# Substitutions in a minibinder against ribosomal protein uL23

The target is bacterial uL23, a protein of the large ribosomal subunit that lies near the exit of the peptide tunnel.

Target sequence: MKALSPYEIVQVPVYSEKADRLRETQNWYTFRVHPAANKIQIRQAVEQIFGVKVEKVRVIRMKPKPRGRMWRRGRRGSKPAWKKALVKLQAGQKIDILQV

Starting binder, 93 residues: GEERNVLIMAANGSRMRIFKRRIRLGRPSTVTVPLPEGEQIVWVITYPVDEDVEDAHEDADQFLIWRGDEEQLVRFTFDEDGDLVEVRAVDSQ

Computed backbone of the complex, before any changes:
Amino acid sequence: MKALSPYEIVQVPVYSEKADRLRETQNWYTFRVHPAANKIQIRQAVEQIFGVKVEKVRVIRMKPKPRGRMWRRGRRGSKPAWKKALVKLQAGQKIDILQV
Amino acid sequence: GEERNVLIMAANGSRMRIFKRRIRLGRPSTVTVPLPEGEQIVWVITYPVDEDVEDAHEDADQFLIWRGDEEQLVRFTFDEDGDLVEVRAVDSQ
Repeated sequence: MKALSPYEIVQVPVYSEKADRLRETQNWYTFRVHPAANKIQIRQAVEQIFGVKVEKVRVIRMKPKPRGRMWRRGRRGSKPAWKKALVKLQAGQKIDILQV
Repeated sequence: GEERNVLIMAANGSRMRIFKRRIRLGRPSTVTVPLPEGEQIVWVITYPVDEDVEDAHEDADQFLIWRGDEEQLVRFTFDEDGDLVEVRAVDSQ
């Protein structure tokens, strides 16, 4: 099995009202992660990229969703499946987000 | 043309800036945001204005590393389909 780099594991941080609420109230951070990544790899990648300590990782497989009737030219059909990671940082740890 | 949200997320260690902007498809568009000095890991997501980013189509996101000697304005250029095609520091005018 070939090793995935931290940047291949953490594909993009998820920013949404739901993700923002989880972060503010429970110190859970949300990421899209590589489908082959396990909890240990995800923990290590987040700790390495952001310089933080992780308490807990939860993984959720997101099923494809139907797109709206007309997502627009050339982009119809289902939204792809993806793997979501919820990552709880240890108490006193945070990723400091400035929204502009 | 259709509008899209553009989310630019720039991280250096445990510090992250998030910029939300809009572009209009059908012609090239630019978004300019200030990036801090040093190395930034940058994610760029373009998605429909009516969608949550969690539900957005994932093949529109891009990953890059930006390094600057100082805090500077950085211009992200998108083609008429909303794809990122150039990232450069803005010259003074």

The site on the target included its C-terminal strand (D96 to Q99), a largely hydrophobic surface around Y7, V12, P13, Y15 and F50, and a basic flank bearing R32, K65, K79 and K84. All structures and outcomes described here were computed, not measured. Each round modified the current lead, initially the starting binder, and was compared with it.

## Round 1: F to A at position 19

Per the model, F to A at position 19 probably boosted affinity greatly. On the binder's second strand, F19 had rested against the target's terminal V100, which alanine only grazed. Binder R21 gained a hydrogen bond to the V100 backbone and binder P34 packed against that residue, although binder M16 lost target I97. Removing the ring may have let the target's tail settle closer. This variant became the current lead.

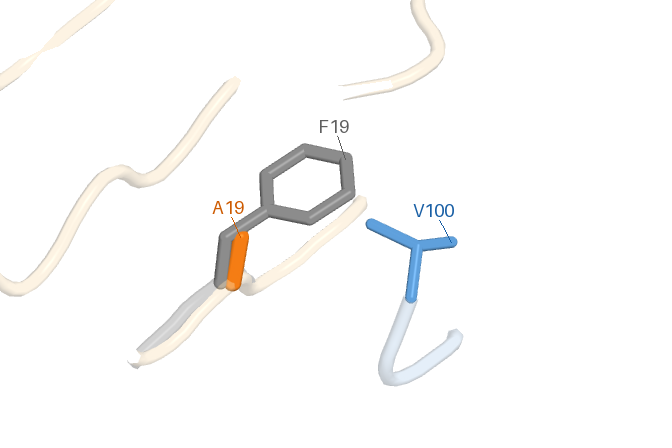
F to A at position 19 near target V100, with the old side chain gray, the new one orange and target residues blue. Dashes in these pictures mark polar contacts in a single prediction; some don't hold up in repeat predictions, and the text doesn't count them.

## Round 2: L to M at position 7, I to L at position 41

The variant with L to M at position 7 and I to L at position 41 was predicted to engage the target more strongly than the current lead. Both strand positions kept their partners, target Y15 and Y7 respectively, while binder M16 picked up target F50 and I97. The hydrophobic surfaces may have fitted more snugly, but neither substitution can be credited alone. Both were carried forward.

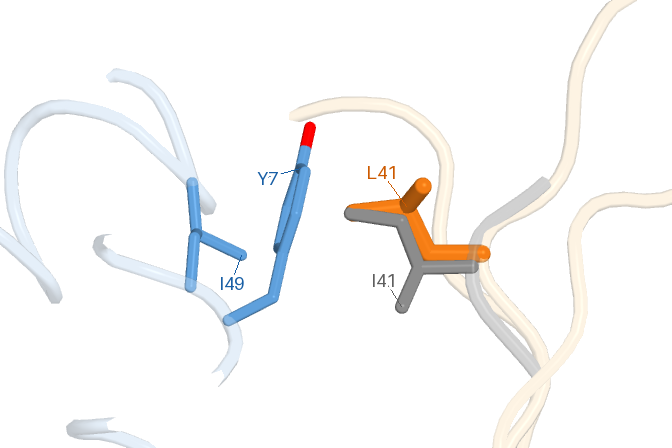
I to L at position 41, with target Y7 and I49.

## Round 3: M to V at position 9, R to K at position 21

The modelled interaction suffered badly with M to V at position 9 and R to K at position 21. Valine still touched target P13 from the first strand, but lysine lost the arginine's hydrogen bond to target V100. The binder shifted, separating its A11 from target F50 and its D59 from target R67. Either shorter side chain could have been responsible, and neither was kept.

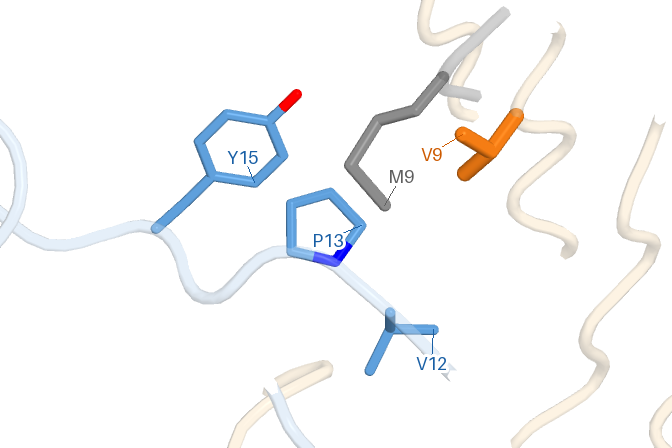
M to V at position 9, with target V12, P13 and Y15.

## Round 4: E to R at position 58

Computed against the current lead, E to R at position 58 left binding about level. The loop glutamate had leaned on target K79. Arginine kept that contact, added target W82 and hydrogen-bonded to the backbone of target K63 and P80. The extra contacts brought no clear advantage, so the lead stayed.

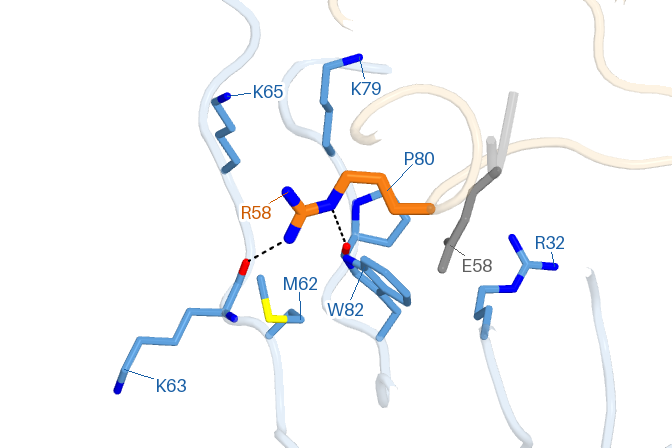
E to R at position 58, with target residues including K63, K79, P80 and W82.

## Round 5: A to Q at position 11

According to the model, A to Q at position 11 probably lowered affinity sharply. This first-strand alanine had sat against target F50. Glutamine also reached target I49 and hydrogen-bonded to its backbone, but binder M16, W43 and V53 each lost a packing partner. A longer, polar side chain may have wedged the surfaces apart. It was dropped.

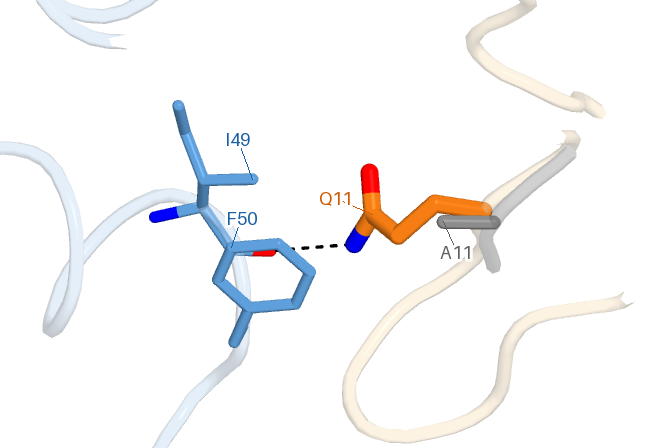
A to Q at position 11, with target I49 and F50.

## Round 6: M to E at position 9

With M to E at position 9, the binder was predicted to engage the target far less strongly than the current lead. Methionine had covered target P13, whereas the glutamate variant could not be placed reliably. Burying a charge against this nonpolar surface was probably costly, and methionine stayed.

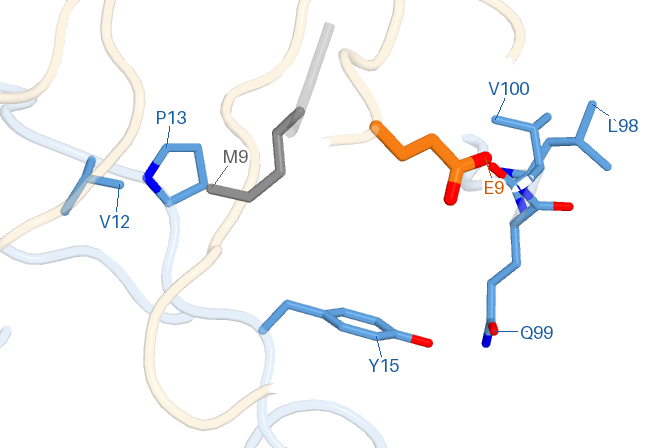
M to E at position 9, overlaid on the lead's pose, with target residues including V12, P13 and Y15.

## Round 7: E to K at position 58

The predicted interaction was essentially unaffected by E to K at position 58. Lysine retained the contact with target K79, added target W82 and hydrogen-bonded through its backbone to target R32, while binder W43 lost target F50. Charge seemed to matter little at this loop position, and the lead was unchanged.

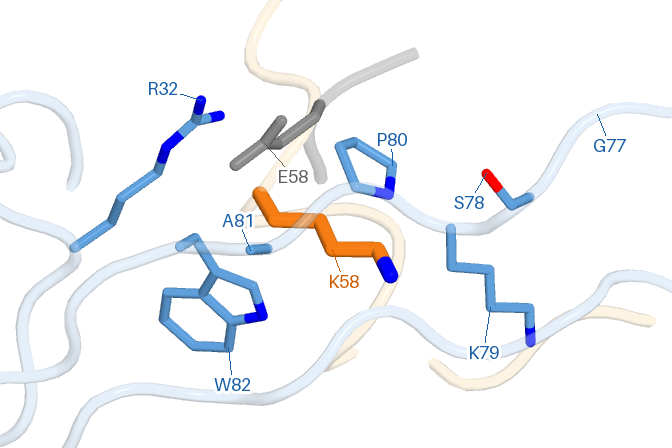
E to K at position 58, with target residues including R32, K79 and W82.

## Round 8: E to V at position 51, E to K at position 58

Combining E to V at position 51 with E to K at position 58 gave a computed outcome that was negative for binding. Neither residue at loop position 51 held a steady contact, and the lysine only brushed target R32. Binder V53 lost target S16, and binder D59 its salt bridge to target R67. Since the lysine alone had been neutral, the valine or the pairing was the likely cause. Both were discarded.

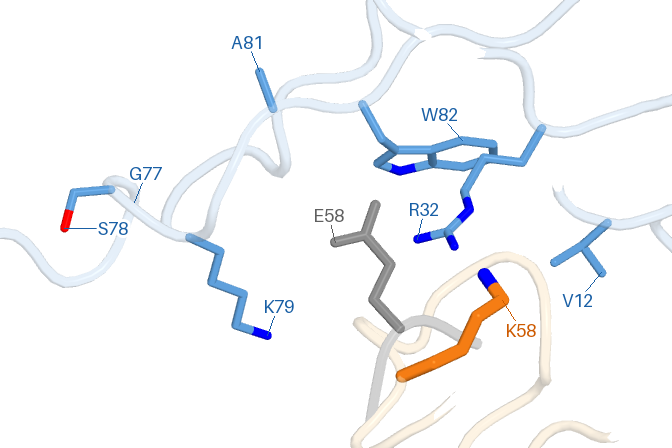
E to K at position 58 in the double variant, with target residues including R32, K79 and W82.

## Round 9: D to W at position 81

Per the model, D to W at position 81 probably weakened binding greatly. The loop aspartate had no steady target contact, yet the variant had no dependable binding position. Contacts did not explain this, though the aspartate may have supported the binder's own turn. It was retained.

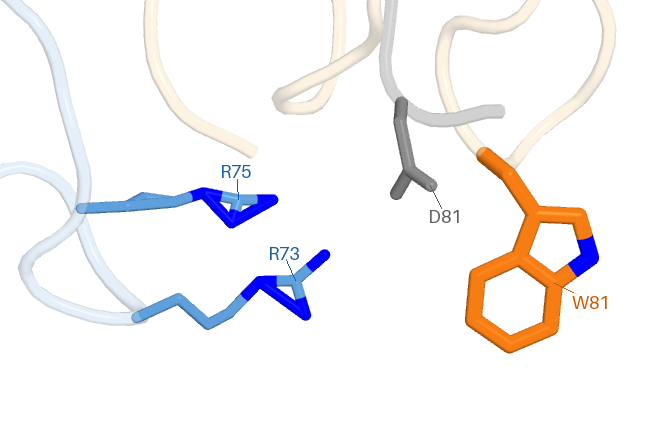
D to W at position 81, overlaid on the lead's pose, with target R73 and R75.

## Round 10: G to W at position 13

The variant with G to W at position 13 engaged the target about as strongly as the current lead in the prediction. The loop glycine had just reached target I49 and F50, while tryptophan lay against target F50 and G51. This edge apparently had room for bulk without rewarding it, so the lead stood.

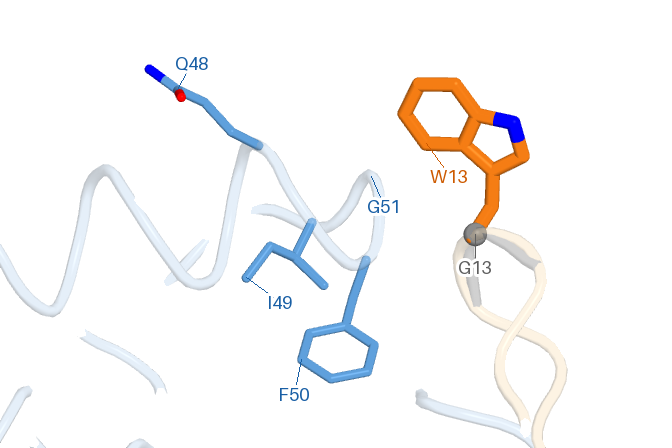
G to W at position 13, with target Q48, I49, F50 and G51.

## Round 11: P to A at position 34, E to K at position 51

With P to A at position 34 and E to K at position 51, the modelled interaction suffered. The third-strand proline's contact with target V100 disappeared, and the new lysine sat near the like-charged target K79. Lost packing, repulsion or both could account for the decline. Neither substitution was adopted.

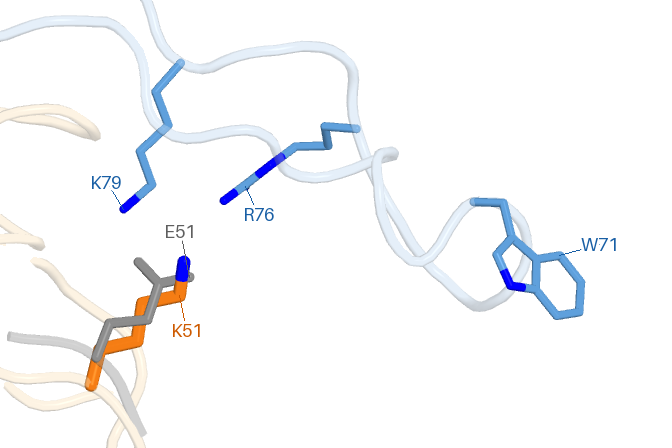
E to K at position 51, with target W71, R76 and K79.

## Round 12: M to I at position 16, F to Y at position 63

The computed effect of M to I at position 16 with F to Y at position 63 was strongly negative for binding. On the second strand, isoleucine kept methionine's contacts with target P13, F50 and I97 and added I95. On the fifth, tyrosine still met target Y7. However, binder W43, V53 and E54 lost packing on target F50, S16 and V14 respectively. The branched side chain or the added hydroxyl may have disturbed the fit, and the pair was rejected.

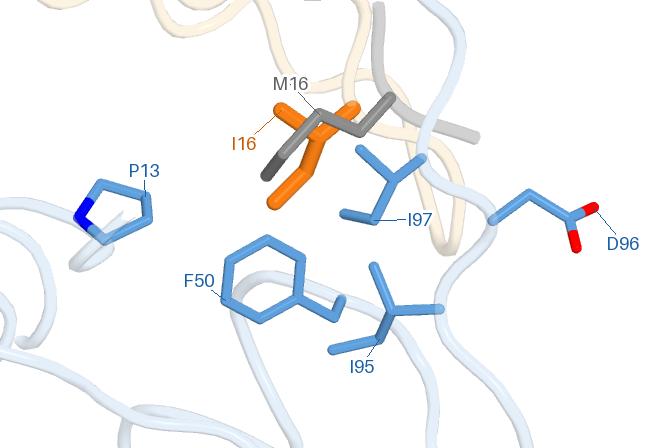
M to I at position 16, with target P13, F50, I95, D96 and I97.

## Round 13: K to V at position 20

By the model's estimate, K to V at position 20 probably cut affinity severely. The second-strand lysine had made no lasting contact with the target, so the lack of a credible complex for the variant had no evident explanation at the interface. Lysine stayed.

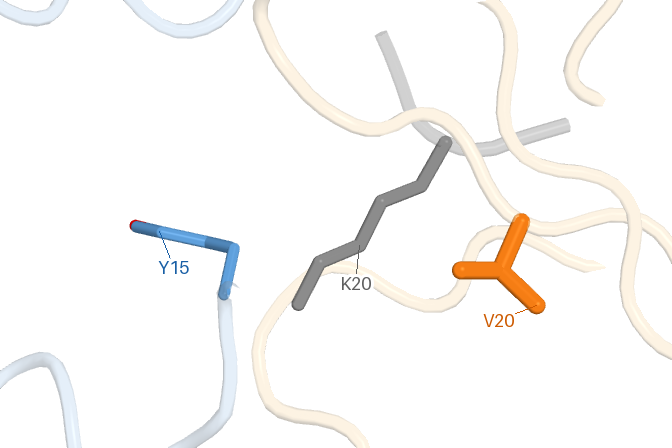
K to V at position 20, overlaid on the lead's pose, with target Y15.

## Round 14: S to Y at position 14, E to S at position 54

The variant with S to Y at position 14 and E to S at position 54 was expected to bind far less strongly than the current lead. Both positions lay in loops. Tyrosine preserved the backbone hydrogen bonds to target F50 and D96. Serine, however, gave up the glutamate's hydrogen bond to target S16 and salt bridge to target K84, and scarcely reached target V14. Those losses were a plausible cause, though not isolated. Neither substitution was kept.

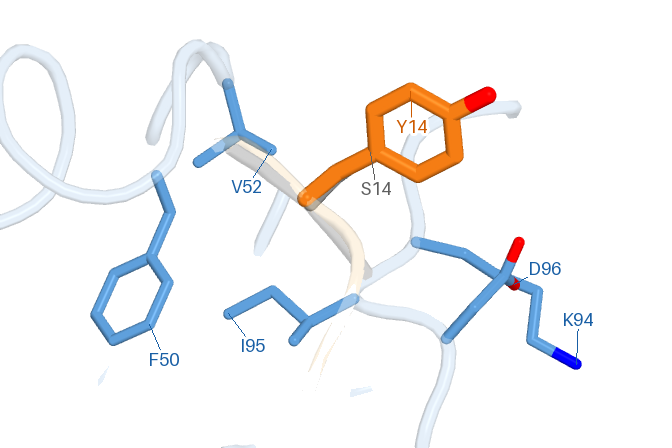
S to Y at position 14, with target residues including F50 and D96.

## Round 15: D to P at position 61

The predicted interaction suffered heavily with D to P at position 61. The fifth-strand aspartate had formed a salt bridge with target R32, and no trustworthy complex emerged without it. Proline removes both the charge and a backbone hydrogen-bond donor, so it may also have distorted the strand. The lead was retained.

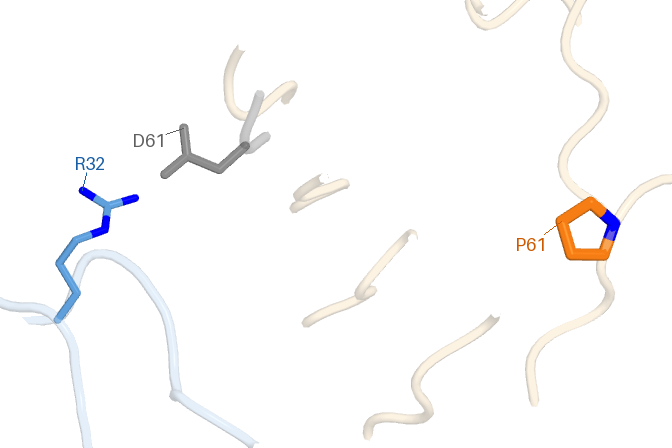
D to P at position 61, overlaid on the lead's pose, with target R32.

## Round 16: E to R at position 54, D to P at position 59

Computed against the current lead, E to R at position 54 with D to P at position 59 was very unfavorable for binding. The two loop acids had paired with target K84 and R67. The binder moved, bringing arginine against target W82 and proline against target Q11, and binder W43 lost its hydrogen bond to the target backbone. Losing negative charge beside a basic surface may have contributed, as may proline's rigidity. Both were dropped.

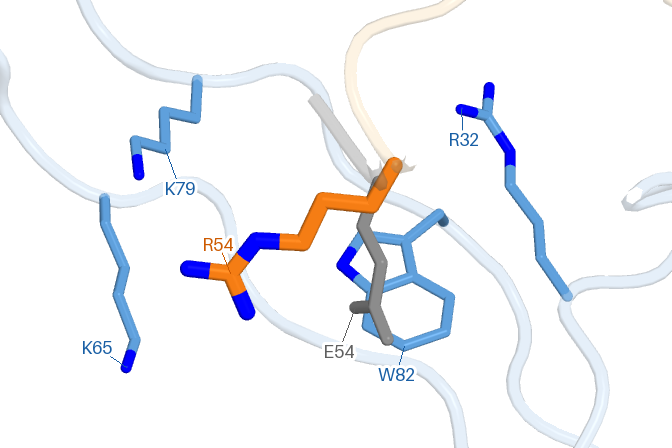
E to R at position 54, with the old binder overlaid on the new pose, near target R32, K65, K79 and W82.

## Round 17: W to F at position 43

Per the model, W to F at position 43 probably lowered affinity drastically. From the fourth strand, tryptophan had covered target V12, P13 and F50 and hydrogen-bonded to the backbone of target Q11. The variant's placement was uncertain, perhaps because phenylalanine is smaller and lacks the indole NH. Tryptophan stayed.

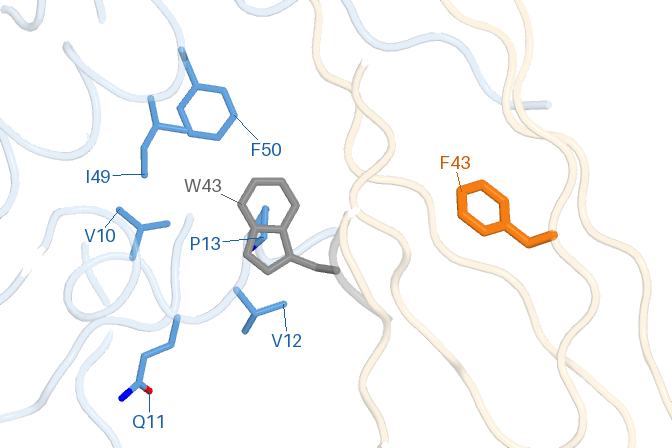
W to F at position 43, overlaid on the lead's pose, with target residues including Q11, V12, P13 and F50.

## Round 18: E to Y at position 58

With E to Y at position 58, the binder was modelled to engage the target about as strongly as the current lead. Tyrosine rested on target R32 instead of K79, and binder D59 lost its salt bridge to target R67. Neither contact appeared essential, and the lead did not change.

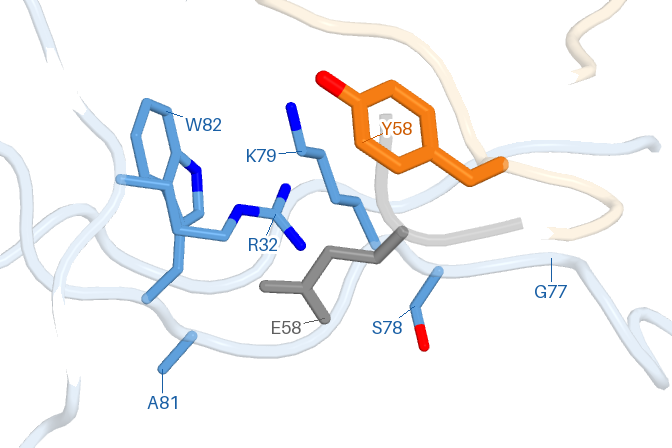
E to Y at position 58, with target residues including R32, K79 and W82.

## Round 19: V to M at position 33

The computed interaction suffered greatly with V to M at position 33. The third-strand valine had only skimmed target V100, yet the variant yielded no convincing complex. So slight a contact explained little, although methionine might have upset the binder's own packing. It was not adopted.

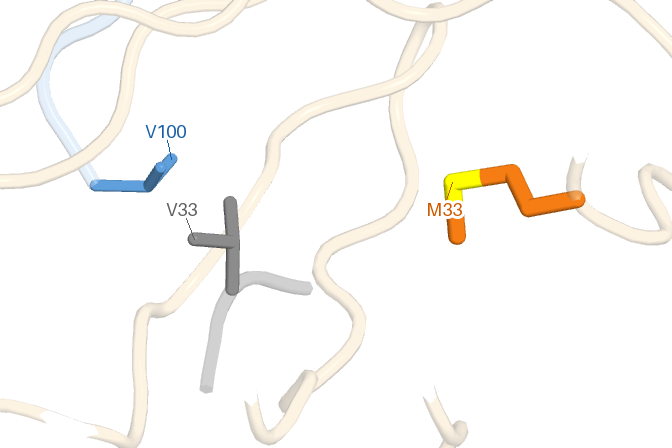
V to M at position 33, overlaid on the lead's pose, with target V100.

## The final design

The best design was the lead from round 2, carrying F to A at position 19, L to M at position 7 and I to L at position 41. It was predicted to bind far better than the starting binder, with a confidently modelled interface.

Final sequence: GEERNVMIMAANGSRMRIAKRRIRLGRPSTVTVPLPEGEQLVWVITYPVDEDVEDAHEDADQFLIWRGDEEQLVRFTFDEDGDLVEVRAVDSQ

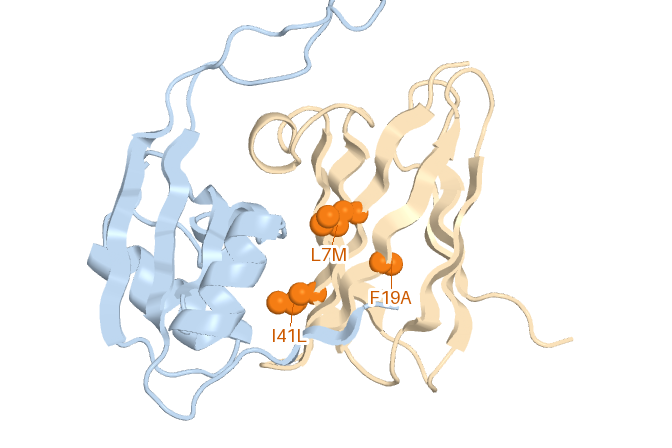
The final complex, with the target pale blue, the binder pale orange and side chains that differ from the start as orange spheres.

## What this target wants from a binder

The predictions favored a binder that paired its backbone with the target's tail, through positions 14, 16 and 18, and covered the adjacent hydrophobic surface. Binder W43 supplied a large ring and a hydrogen bond, M9 and M16 flexible nonpolar packing, and A11 a close fit against target F50. Binder M7 and I18 covered target Y15, while L41 and F63 covered target Y7. Near target V100, a small residue at binder position 19 was preferred, with R21 and P34 making the contacts.

On the basic flank, the predictions favored keeping binder E54 and D61 opposite target K84 and R32, and E51 nearby, although positions 51 and 54 were only changed alongside others. Positions 13 and 58 tolerated the larger side chains tried, without benefit. The modelled results argued against a charge at position 9, a long polar residue at 11, a smaller ring at 43 and proline at 61. They also counselled caution at binder K20, V33 and D81, where substitutions were costly despite little or no target contact.